# Varying a minibinder against Immunity protein 50

How does a small protein grip a surface where oily side chains sit among acidic ones? This site on Immunity protein 50, from Bacteroidales, is made largely of strands rich in isoleucine, phenylalanine and glutamate. A binder that covers it displaces water, and has to compensate any polar groups it buries.

The target sequence: MWSIIDGKEKVEKLYNGILPDLESIYIHEFTIITGEDIELDIRFDIKDMPKDMPSKWIERKINTVQFVFGFLSVKFIEFNIDEDFKKECILKSEKIAIDKNKITIISSEGKVELSFLSKWSYIKSMSGYQQD

The starting design, a 66-residue minibinder: GLIIEETPNSLRIKVDKLKKVPNKIIRTKIGDLEIKIVYRKDKKGRNVIRVRFFGPGEKDNDDDDN

In silico complex, binder last:
């Protein structure tokens, strides 16, 4: 996943050179934005905290990191939710071709819940929160 | 186009090209999951579809304001 994400260097710095895995994300929302082209944002949490947390994060007792990933030139959005869908899921990507990546949200049982194609992807936001 | 297919036990959203904005708010429940779909325009006048997921015990107004 991280190999196709523009801006991952700031996450690498926060995590001391070791990017957190995206095999256990907690999805909150996705946003489809239509203009001249289709864009898609995915907002999700991870519980994997940096080993050397910033002092402000320690003071605020931050225990959750929230990302918004932005995807540009999006095509073929397909989202299939059934009774088995859980917000805890896996975010994966596969390079199909130059300027074409397949993005999937996959259940723990291996079922594809969301899929789309995207040309370019980036970190739209990263923030720390305390979640009870 | 935009296709939203709902049954008592499933929701399918398929977006290839979006030409018009349908209803303002759609709320549905699948299993223990509540799903809210909001259609609106952004600051640049683009059509926006926001899909939010609420698990058991999560509230729309309390959990959406992160």
């Amino acid at each position: 996943m991280w190999s196709i994400i523009d801006g991952k260097e700031k996450v690498e710095k926060l995590y001391n050179g070791i990017l957190p895995d995206l095999e256990s994300i907690y999805i909150h929302e996705f946003t489809i934005i239509t203009g001249e082209d289709i864009e898609l944002d995915i907002r999700f949490d991870i519980k994997d905290m940096p080993k050397d947390m910033p002092s402000k994060w320690i003071e605020r007792k931050i225990n959750t990191v929230q990302f918004v990933f932005g995807f540009l030139s999006v095509k073929f959005i397909e989202f299939n939710i059934d009774e088995d869908f859980k917000k805890e899921c896996i975010l994966k990507s596969e390079k199909i071709a130059i300027d074409k990546n397949k993005i999937t949200i996959i259940s723990s049982e291996g079922k594809v819940e969301l899929s789309f194609l995207s040309k370019w992807s980036y970190i739209k936001s990263m923030s720390g929160y305390q979640q009870d | 186009g935009l296709i939203i297919e709902e049954t008592p036990n499933s929701l399918r959203i398929k977006v290839d090209k979006l030409k018009k904005v349908p209803n303002k708010i759609i709320r549905t429940k699948i299993g223990d999951l509540e799903i809210k779909i909001v259609y609106r325009k952004d600051k640049k006048g683009r059509n926006v579809i926001r899909v939010r997921f609420f698990g058991p015990g999560e509230k729309d107004n309390d959990d959406d304001d992160n």

All structures and outcomes here are computed predictions, and none comes from an experiment. Each trial is compared with the baseline, the best design up to that point, and its mutations carry forward only if it scores above that baseline. Mutated residues always belong to the binder.

## Trial 1: Val48 to Ile

Q: Val48, in the binder's fifth strand, rests against target Ile33. What does the slightly larger isoleucine do?

A: It is predicted to be tolerated. Isoleucine meets the same residue, so its extra carbon appears to add little.

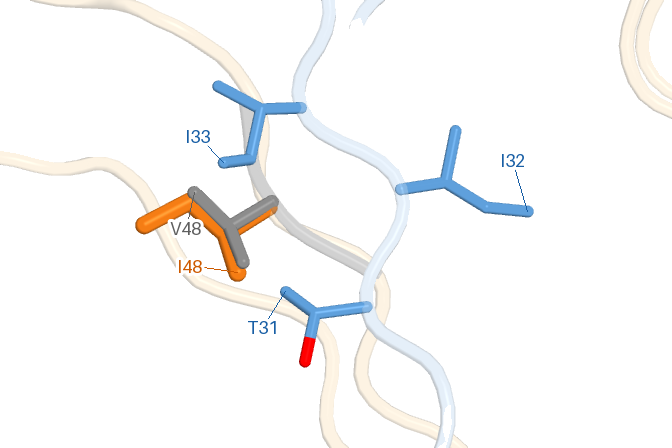
Val48 to Ile near target Thr31, Ile32 and Ile33, with the old side chain gray, the new one orange and the target blue. These views use one predicted model apiece and draw its polar contacts as dashes; the discussion ignores those that don't recur across predictions.

## Trial 2: Leu11 to Lys, Asp16 to Glu

Q: Leu11, in the second strand, touches target Ile81 and shares a backbone hydrogen bond with it, while loop residue Asp16 grazes target Ile38. What if they become lysine and glutamate?

A: The pair scores level with the baseline. Lys11 retains only the backbone bond, and Glu16 has no lasting partner. Binder Val15 loses target Ile77 while binder Val51 gains target Phe79, so losses and gains may offset.

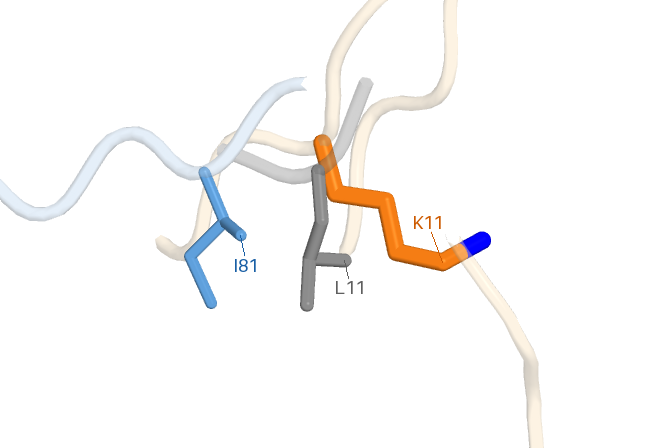
Leu11 to Lys beside target Ile81.

## Trial 3: Asn9 to Lys

Q: Loop residue Asn9 lies against target Glu83, and their backbones hydrogen-bond. Does lysine's positive charge matter here?

A: Predicted binding is essentially unchanged. Lysine keeps both contacts but forms no salt bridge.

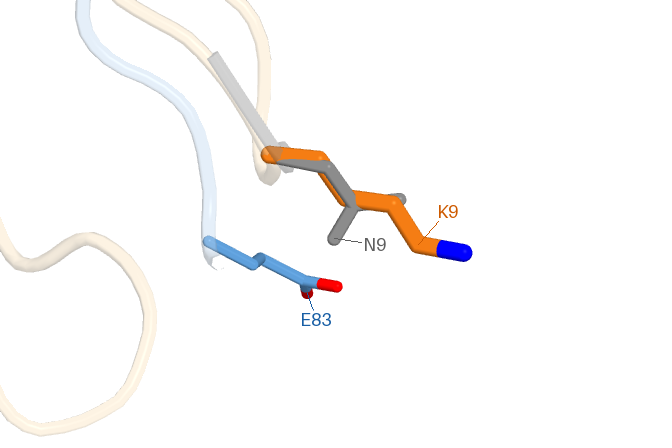
Asn9 to Lys beside target Glu83.

## Trial 4: Ile13 to Tyr

Q: Ile13, in the second strand, meets target Phe79 through both packing and a backbone bond. How does tyrosine fare?

A: It is predicted to be tolerated. Both contacts persist, although binder Leu11, Val15 and Phe53 each lose a hydrophobic contact, perhaps to accommodate the ring.

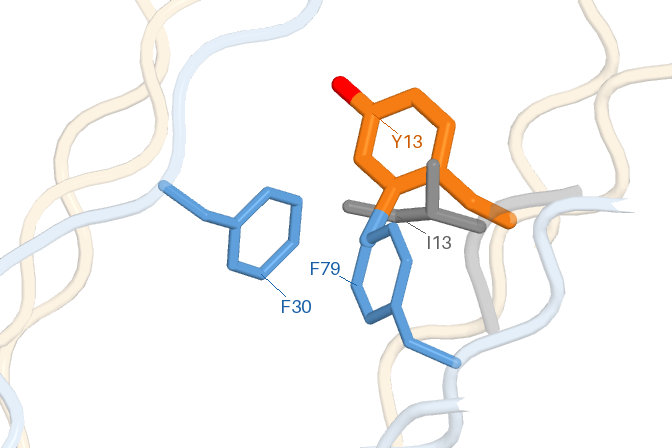
Ile13 to Tyr near target Phe30 and Phe79.

## Trial 5: Asn9 to Arg, Val48 to Ile

Q: Asn9 contacts target Glu83, and Val48 contacts target Ile33. What happens with arginine and isoleucine in their places?

A: The design scores about even with the baseline. The old contacts remain, and Arg9 adds a salt bridge to target Glu83. The cost of drawing charges out of water may cancel their attraction.

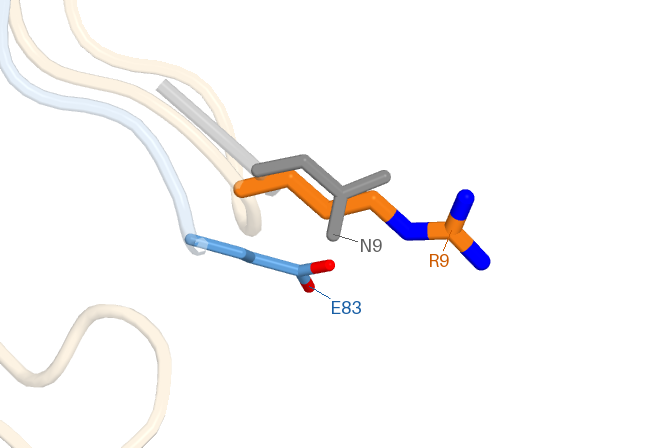
Asn9 to Arg beside target Glu83.

## Trial 6: Ile13 to Leu, Asn47 to Asp

Q: Ile13 pairs with target Phe79, and fifth-strand Asn47 bonds through its backbone to target Thr34. What do leucine and aspartate change?

A: Together they are predicted to be neutral. The contacts survive, probably because leucine is similarly oily and the bonds at binder position 47 use its main chain.

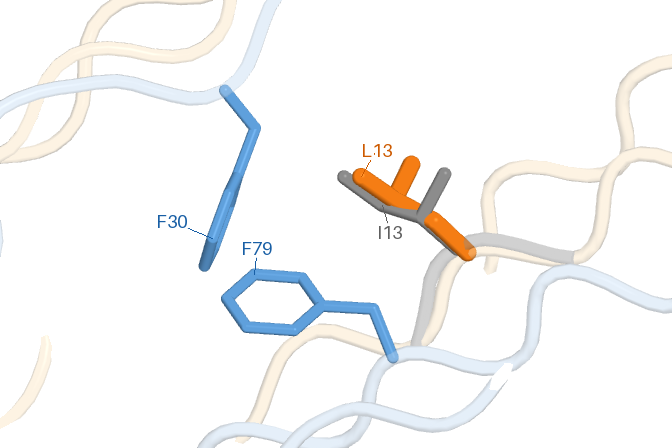
Ile13 to Leu near target Phe30 and Phe79.

## Trial 7: Asn9 to Gly, Asn47 to Trp

Q: These asparagines make backbone bonds to target Glu83 and Thr34. What if the first shrinks to glycine and the second grows to tryptophan?

A: The combination is predicted to be tolerated. Packing against target Glu83 and Asp82 thins, but the backbone bonds hold, suggesting that neither asparagine side chain is essential.

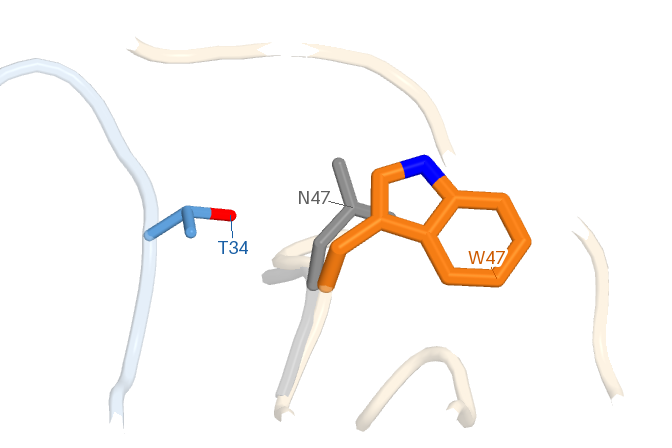
Asn47 to Trp beside target Thr34.

## Trial 8: Leu18 to Pro, Leu33 to Ile

Q: Loop residue Leu18 leans on target Thr34, and fourth-strand Leu33 on target Phe85 and Lys87. How do proline and isoleucine compare?

A: The pair is predicted to bind better and becomes the baseline. Pro18 lies against target Asp37 and Ile38, while binder Ile33 keeps leucine's partners. Binder Leu11 gains target Phe79, though some contacts go, including the salt bridge from binder Arg50 to target Glu29. Proline may stiffen the loop in a useful shape, but neither mutation is tested alone.

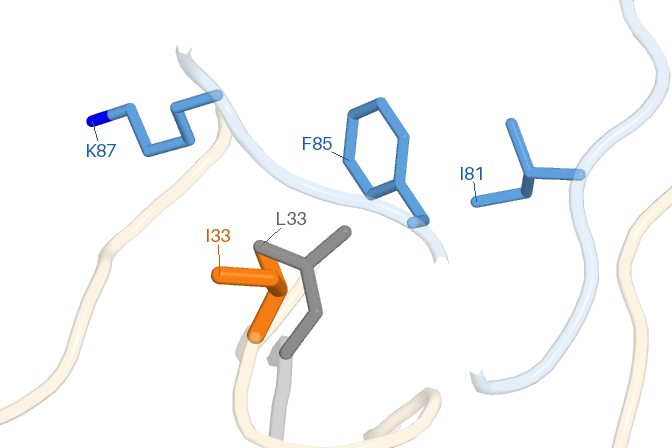
Leu33 to Ile near target Ile81, Phe85 and Lys87.

## Trial 9: Lys19 to Val

Q: Lys19, next to the new proline, hydrogen-bonds through its backbone to target Thr34. What does valine do there?

A: It is predicted to be advantageous and is carried forward. The same bond remains, so the contacts do not explain the gain. A short, branched side chain might restrict the loop's motion.

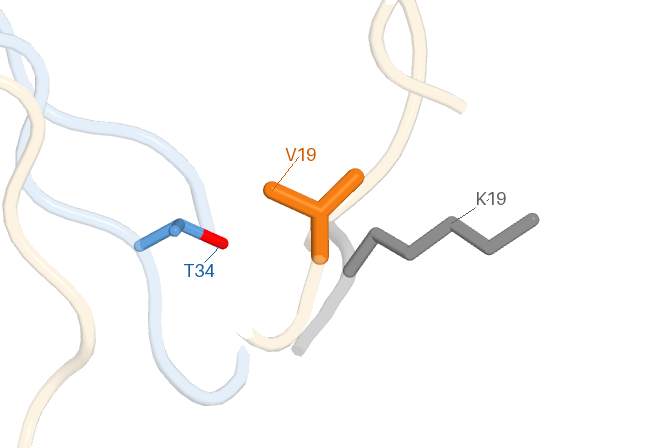
Lys19 to Val beside target Thr34.

## Trial 10: Ile13 to Asn, Arg46 to Val

Q: Ile13 pairs with target Phe79, while fifth-strand Arg46 touches target Ile33 and forms a salt bridge with target Glu39. What follows from asparagine and valine?

A: The design is predicted to bind worse, and the binder shifts on the target. Asn13 leaves target Phe79 to hydrogen-bond with target His28, Val46 makes only glancing contacts, and binder Asn9 loses target Glu83. A polar residue at an oily position is a plausible cause, although either mutation could contribute.

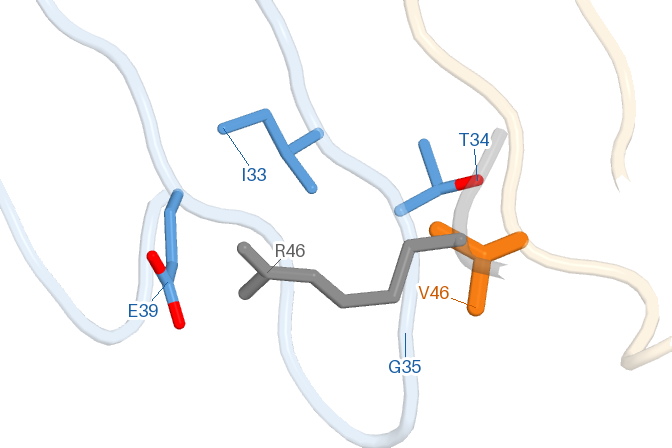
Arg46 to Val near target Ile33, Thr34, Gly35 and Glu39.

## Trial 11: Asn9 to Arg, Arg46 to Trp

Q: Asn9 meets target Glu83, and Arg46 meets target Ile33 and Glu39. What about arginine and tryptophan, respectively?

A: This variant scores alongside the baseline. Arg9 again bridges to target Glu83, while Trp46 covers target Ile33 and Gly35 without a salt bridge. The link to target Glu39 thus seems replaceable, which casts more suspicion on Asn13 in the previous trial.

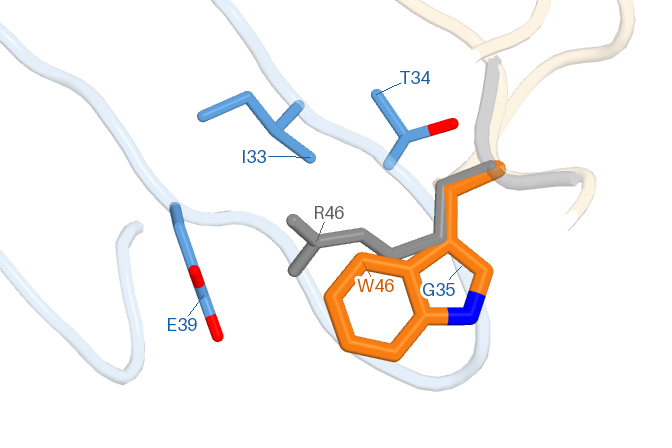
Arg46 to Trp near target Ile33, Thr34, Gly35 and Glu39.

## Trial 12: Lys17 to Ile, Val19 to Leu

Q: In the binder's loop, Lys17 brushes target Ile38 and Val19 bonds to target Thr34. How do isoleucine and leucine fare?

A: Together they are predicted to be damaging. Ile17 still only skims its neighbor, and Leu19 loses the hydrogen bond. The loop may have changed shape, through either mutation or both.

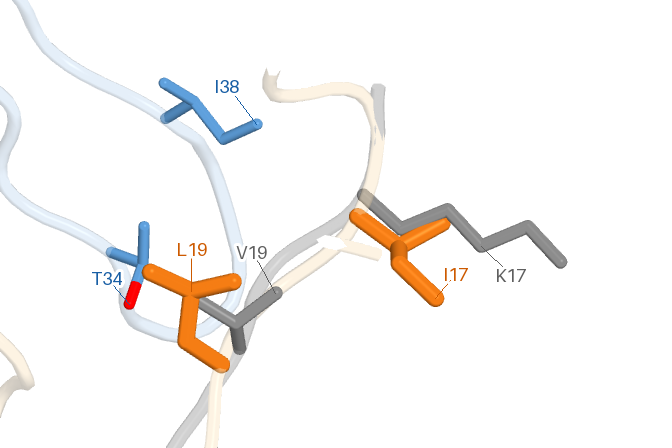
Val19 to Leu and Lys17 to Ile near target Thr34 and Ile38.

## Trial 13: Ile13 to Leu, Asn47 to Asp

Q: Ile13 and Asn47 still pair with target Phe79 and Thr34. How do leucine and aspartate behave on the current baseline?

A: They are again predicted to be tolerated. Both keep their contacts, so the intervening mutations seem not to alter what these positions accept.

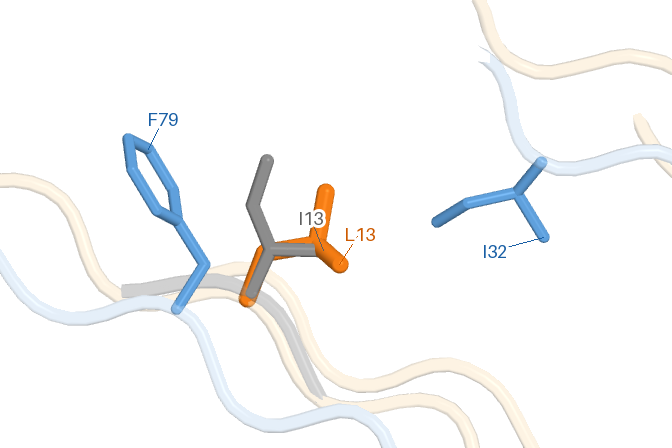
Ile13 to Leu near target Ile32 and Phe79.

## Trial 14: Glu6 to Pro

Q: Glu6, in the first strand, has no consistent contact with the target. Does proline make a difference?

A: Predicted binding stays much the same. Pro6 also sits off the interface, which may be why, although binder Pro18 regains contact with target Asp37.

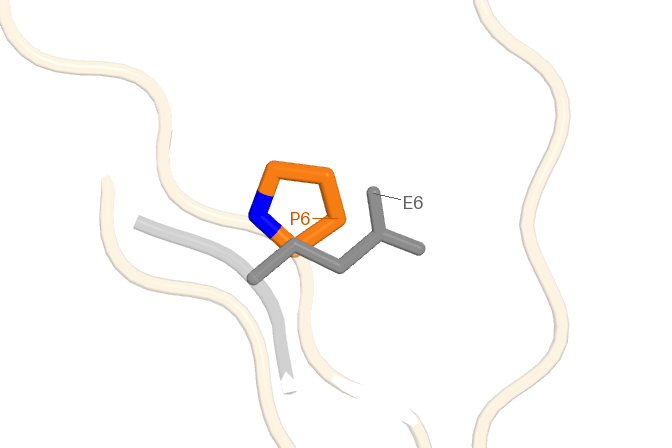
Glu6 to Pro, with no target residue close enough to show.

## Trial 15: Ile13 to Leu, Phe53 to Leu

Q: Ile13 touches target Phe79, and fifth-strand Phe53 nestles among target Ile27, Glu29, Phe30, Phe79, Phe85 and Lys87. What if both become leucine?

A: The result scores on a par with the baseline. Leu13 keeps its contacts, and Leu53 retains its backbone bonds but loses target Glu29, Phe30 and Phe79. Binder Leu11 also loses target Phe79, while binder Ile35 regains target Ile81, possibly compensating.

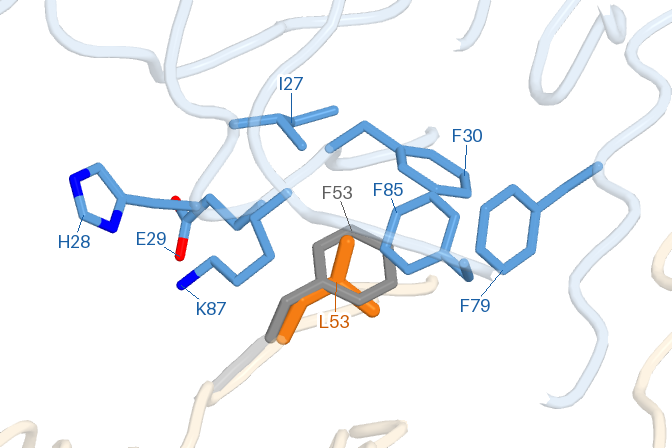
Phe53 to Leu among target Ile27, Phe30, Phe79, Phe85 and Lys87.

## Trial 16: Tyr39 to Leu

Q: Tyr39, in the fourth strand, has no regular partner on the target. What does leucine bring?

A: The design is predicted to bind more tightly and becomes the baseline. Leu39 has no such partner either, but binder Ile49 now presses against target Ile32. The effect may be indirect, through repacking within the binder.

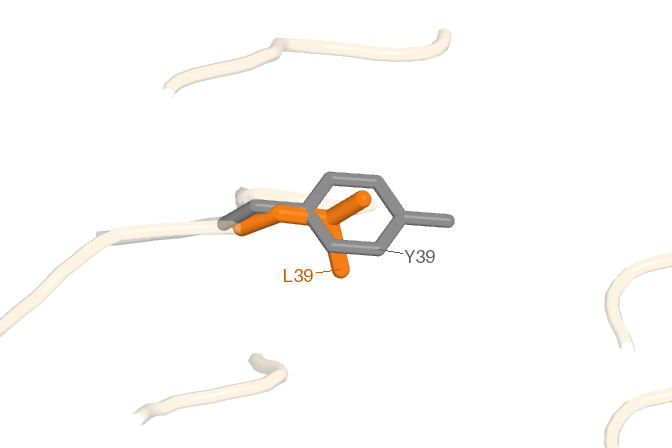
Tyr39 to Leu, with no target residue near enough to draw.

## Trial 17: Val48 to Gly

Q: Val48 now only skims target Thr31, Ile32 and Ile33. What happens when glycine removes its side chain?

A: The mutation is predicted to be tolerated. Only a faint contact with target Ile32 remains, suggesting that valine contributes little.

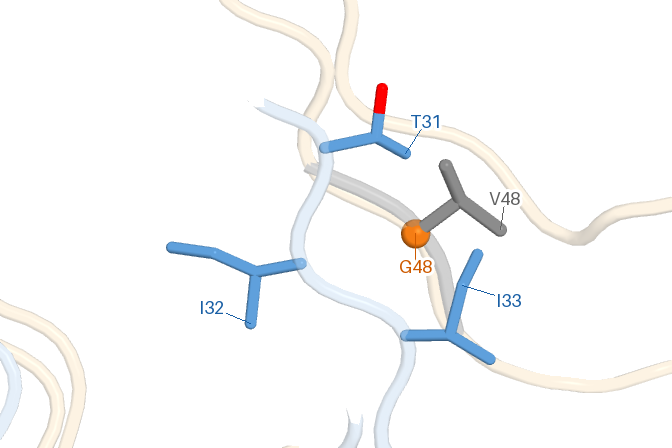
Val48 to Gly near target Thr31, Ile32 and Ile33.

## Trial 18: Asn47 to Ser, Arg52 to Gln

Q: Asn47 bonds to target Thr34, while fifth-strand Arg52 forms a salt bridge with target Glu29 close to the like-charged target Arg43. How do serine and glutamine compare?

A: They score about the same as the baseline. Ser47 keeps the backbone bond, and Gln52 hydrogen-bonds to target Glu29. Removing an attraction and a repulsion together may balance out.

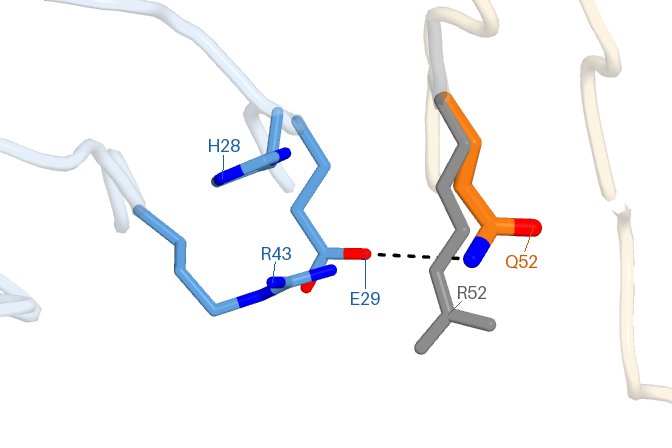
Arg52 to Gln near target His28, Glu29 and Arg43.

## Trial 19: Lys14 to Tyr

Q: Lys14, in the second strand, lightly contacts target Ile77. What does tyrosine do?

A: It is predicted to be neutral. Tyr14 lies against target Glu78 and binder Pro18 reaches target Asp37, but covering these polar residues apparently earns little.

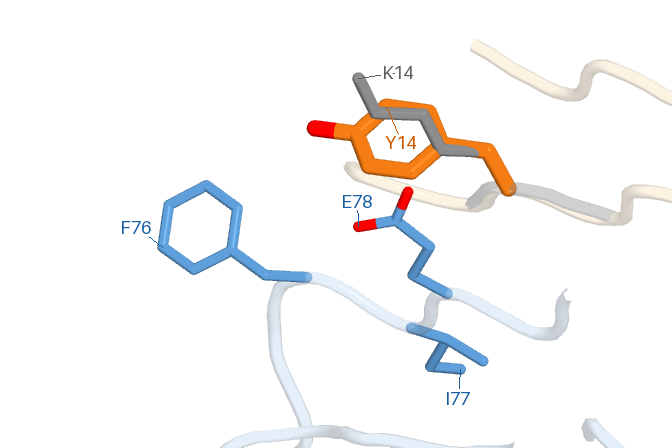
Lys14 to Tyr near target Phe76, Ile77 and Glu78.

## The final design

The best design is that of trial 16, which scores far above the start and has a confidently predicted interface. It carries Leu18 to Pro, Lys19 to Val, Leu33 to Ile and Tyr39 to Leu.

Its sequence: GLIIEETPNSLRIKVDKPVKVPNKIIRTKIGDIEIKIVLRKDKKGRNVIRVRFFGPGEKDNDDDDN

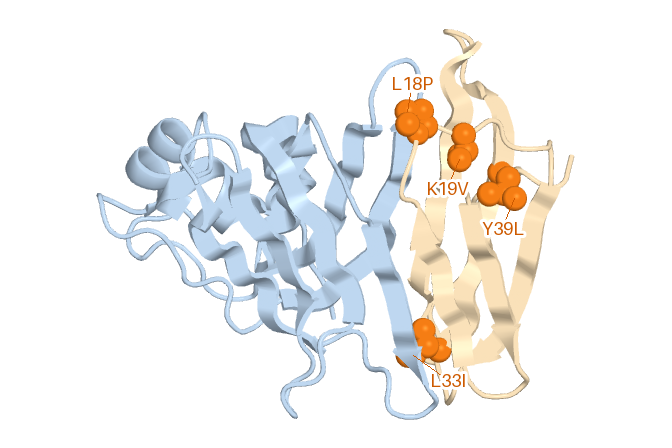
The final complex, with the target pale blue, the binder pale orange and side chains that differ from the start as orange spheres.

## What this target wants from a binder

The predictions favor backbone pairing along two target strands, backed by hydrophobic side chains. Binder Leu11, Ile13 and Val15 pair with target Ile81, Phe79 and Ile77, while binder Ile49, Val51 and Phe53 pair with target Ile32, Phe30 and His28. Binder Ile30 and Ile33 extend the oily cover to target Ile81 and Phe85.

On the binder, position 13 accepts isoleucine, leucine or tyrosine, and position 53 phenylalanine or leucine. The favored design has proline and valine at loop positions 18 and 19, and leucine off the interface at 39. Positions 9, 47 and 48 accept varied side chains, and salt bridges from 9, 46 and 52 show no clear predicted benefit.

The combinations to avoid are binder Asn13 with Val46, and Ile17 with Leu19. Both are predicted to bind more weakly, and both give up hydrogen bonds made by the binder's backbone.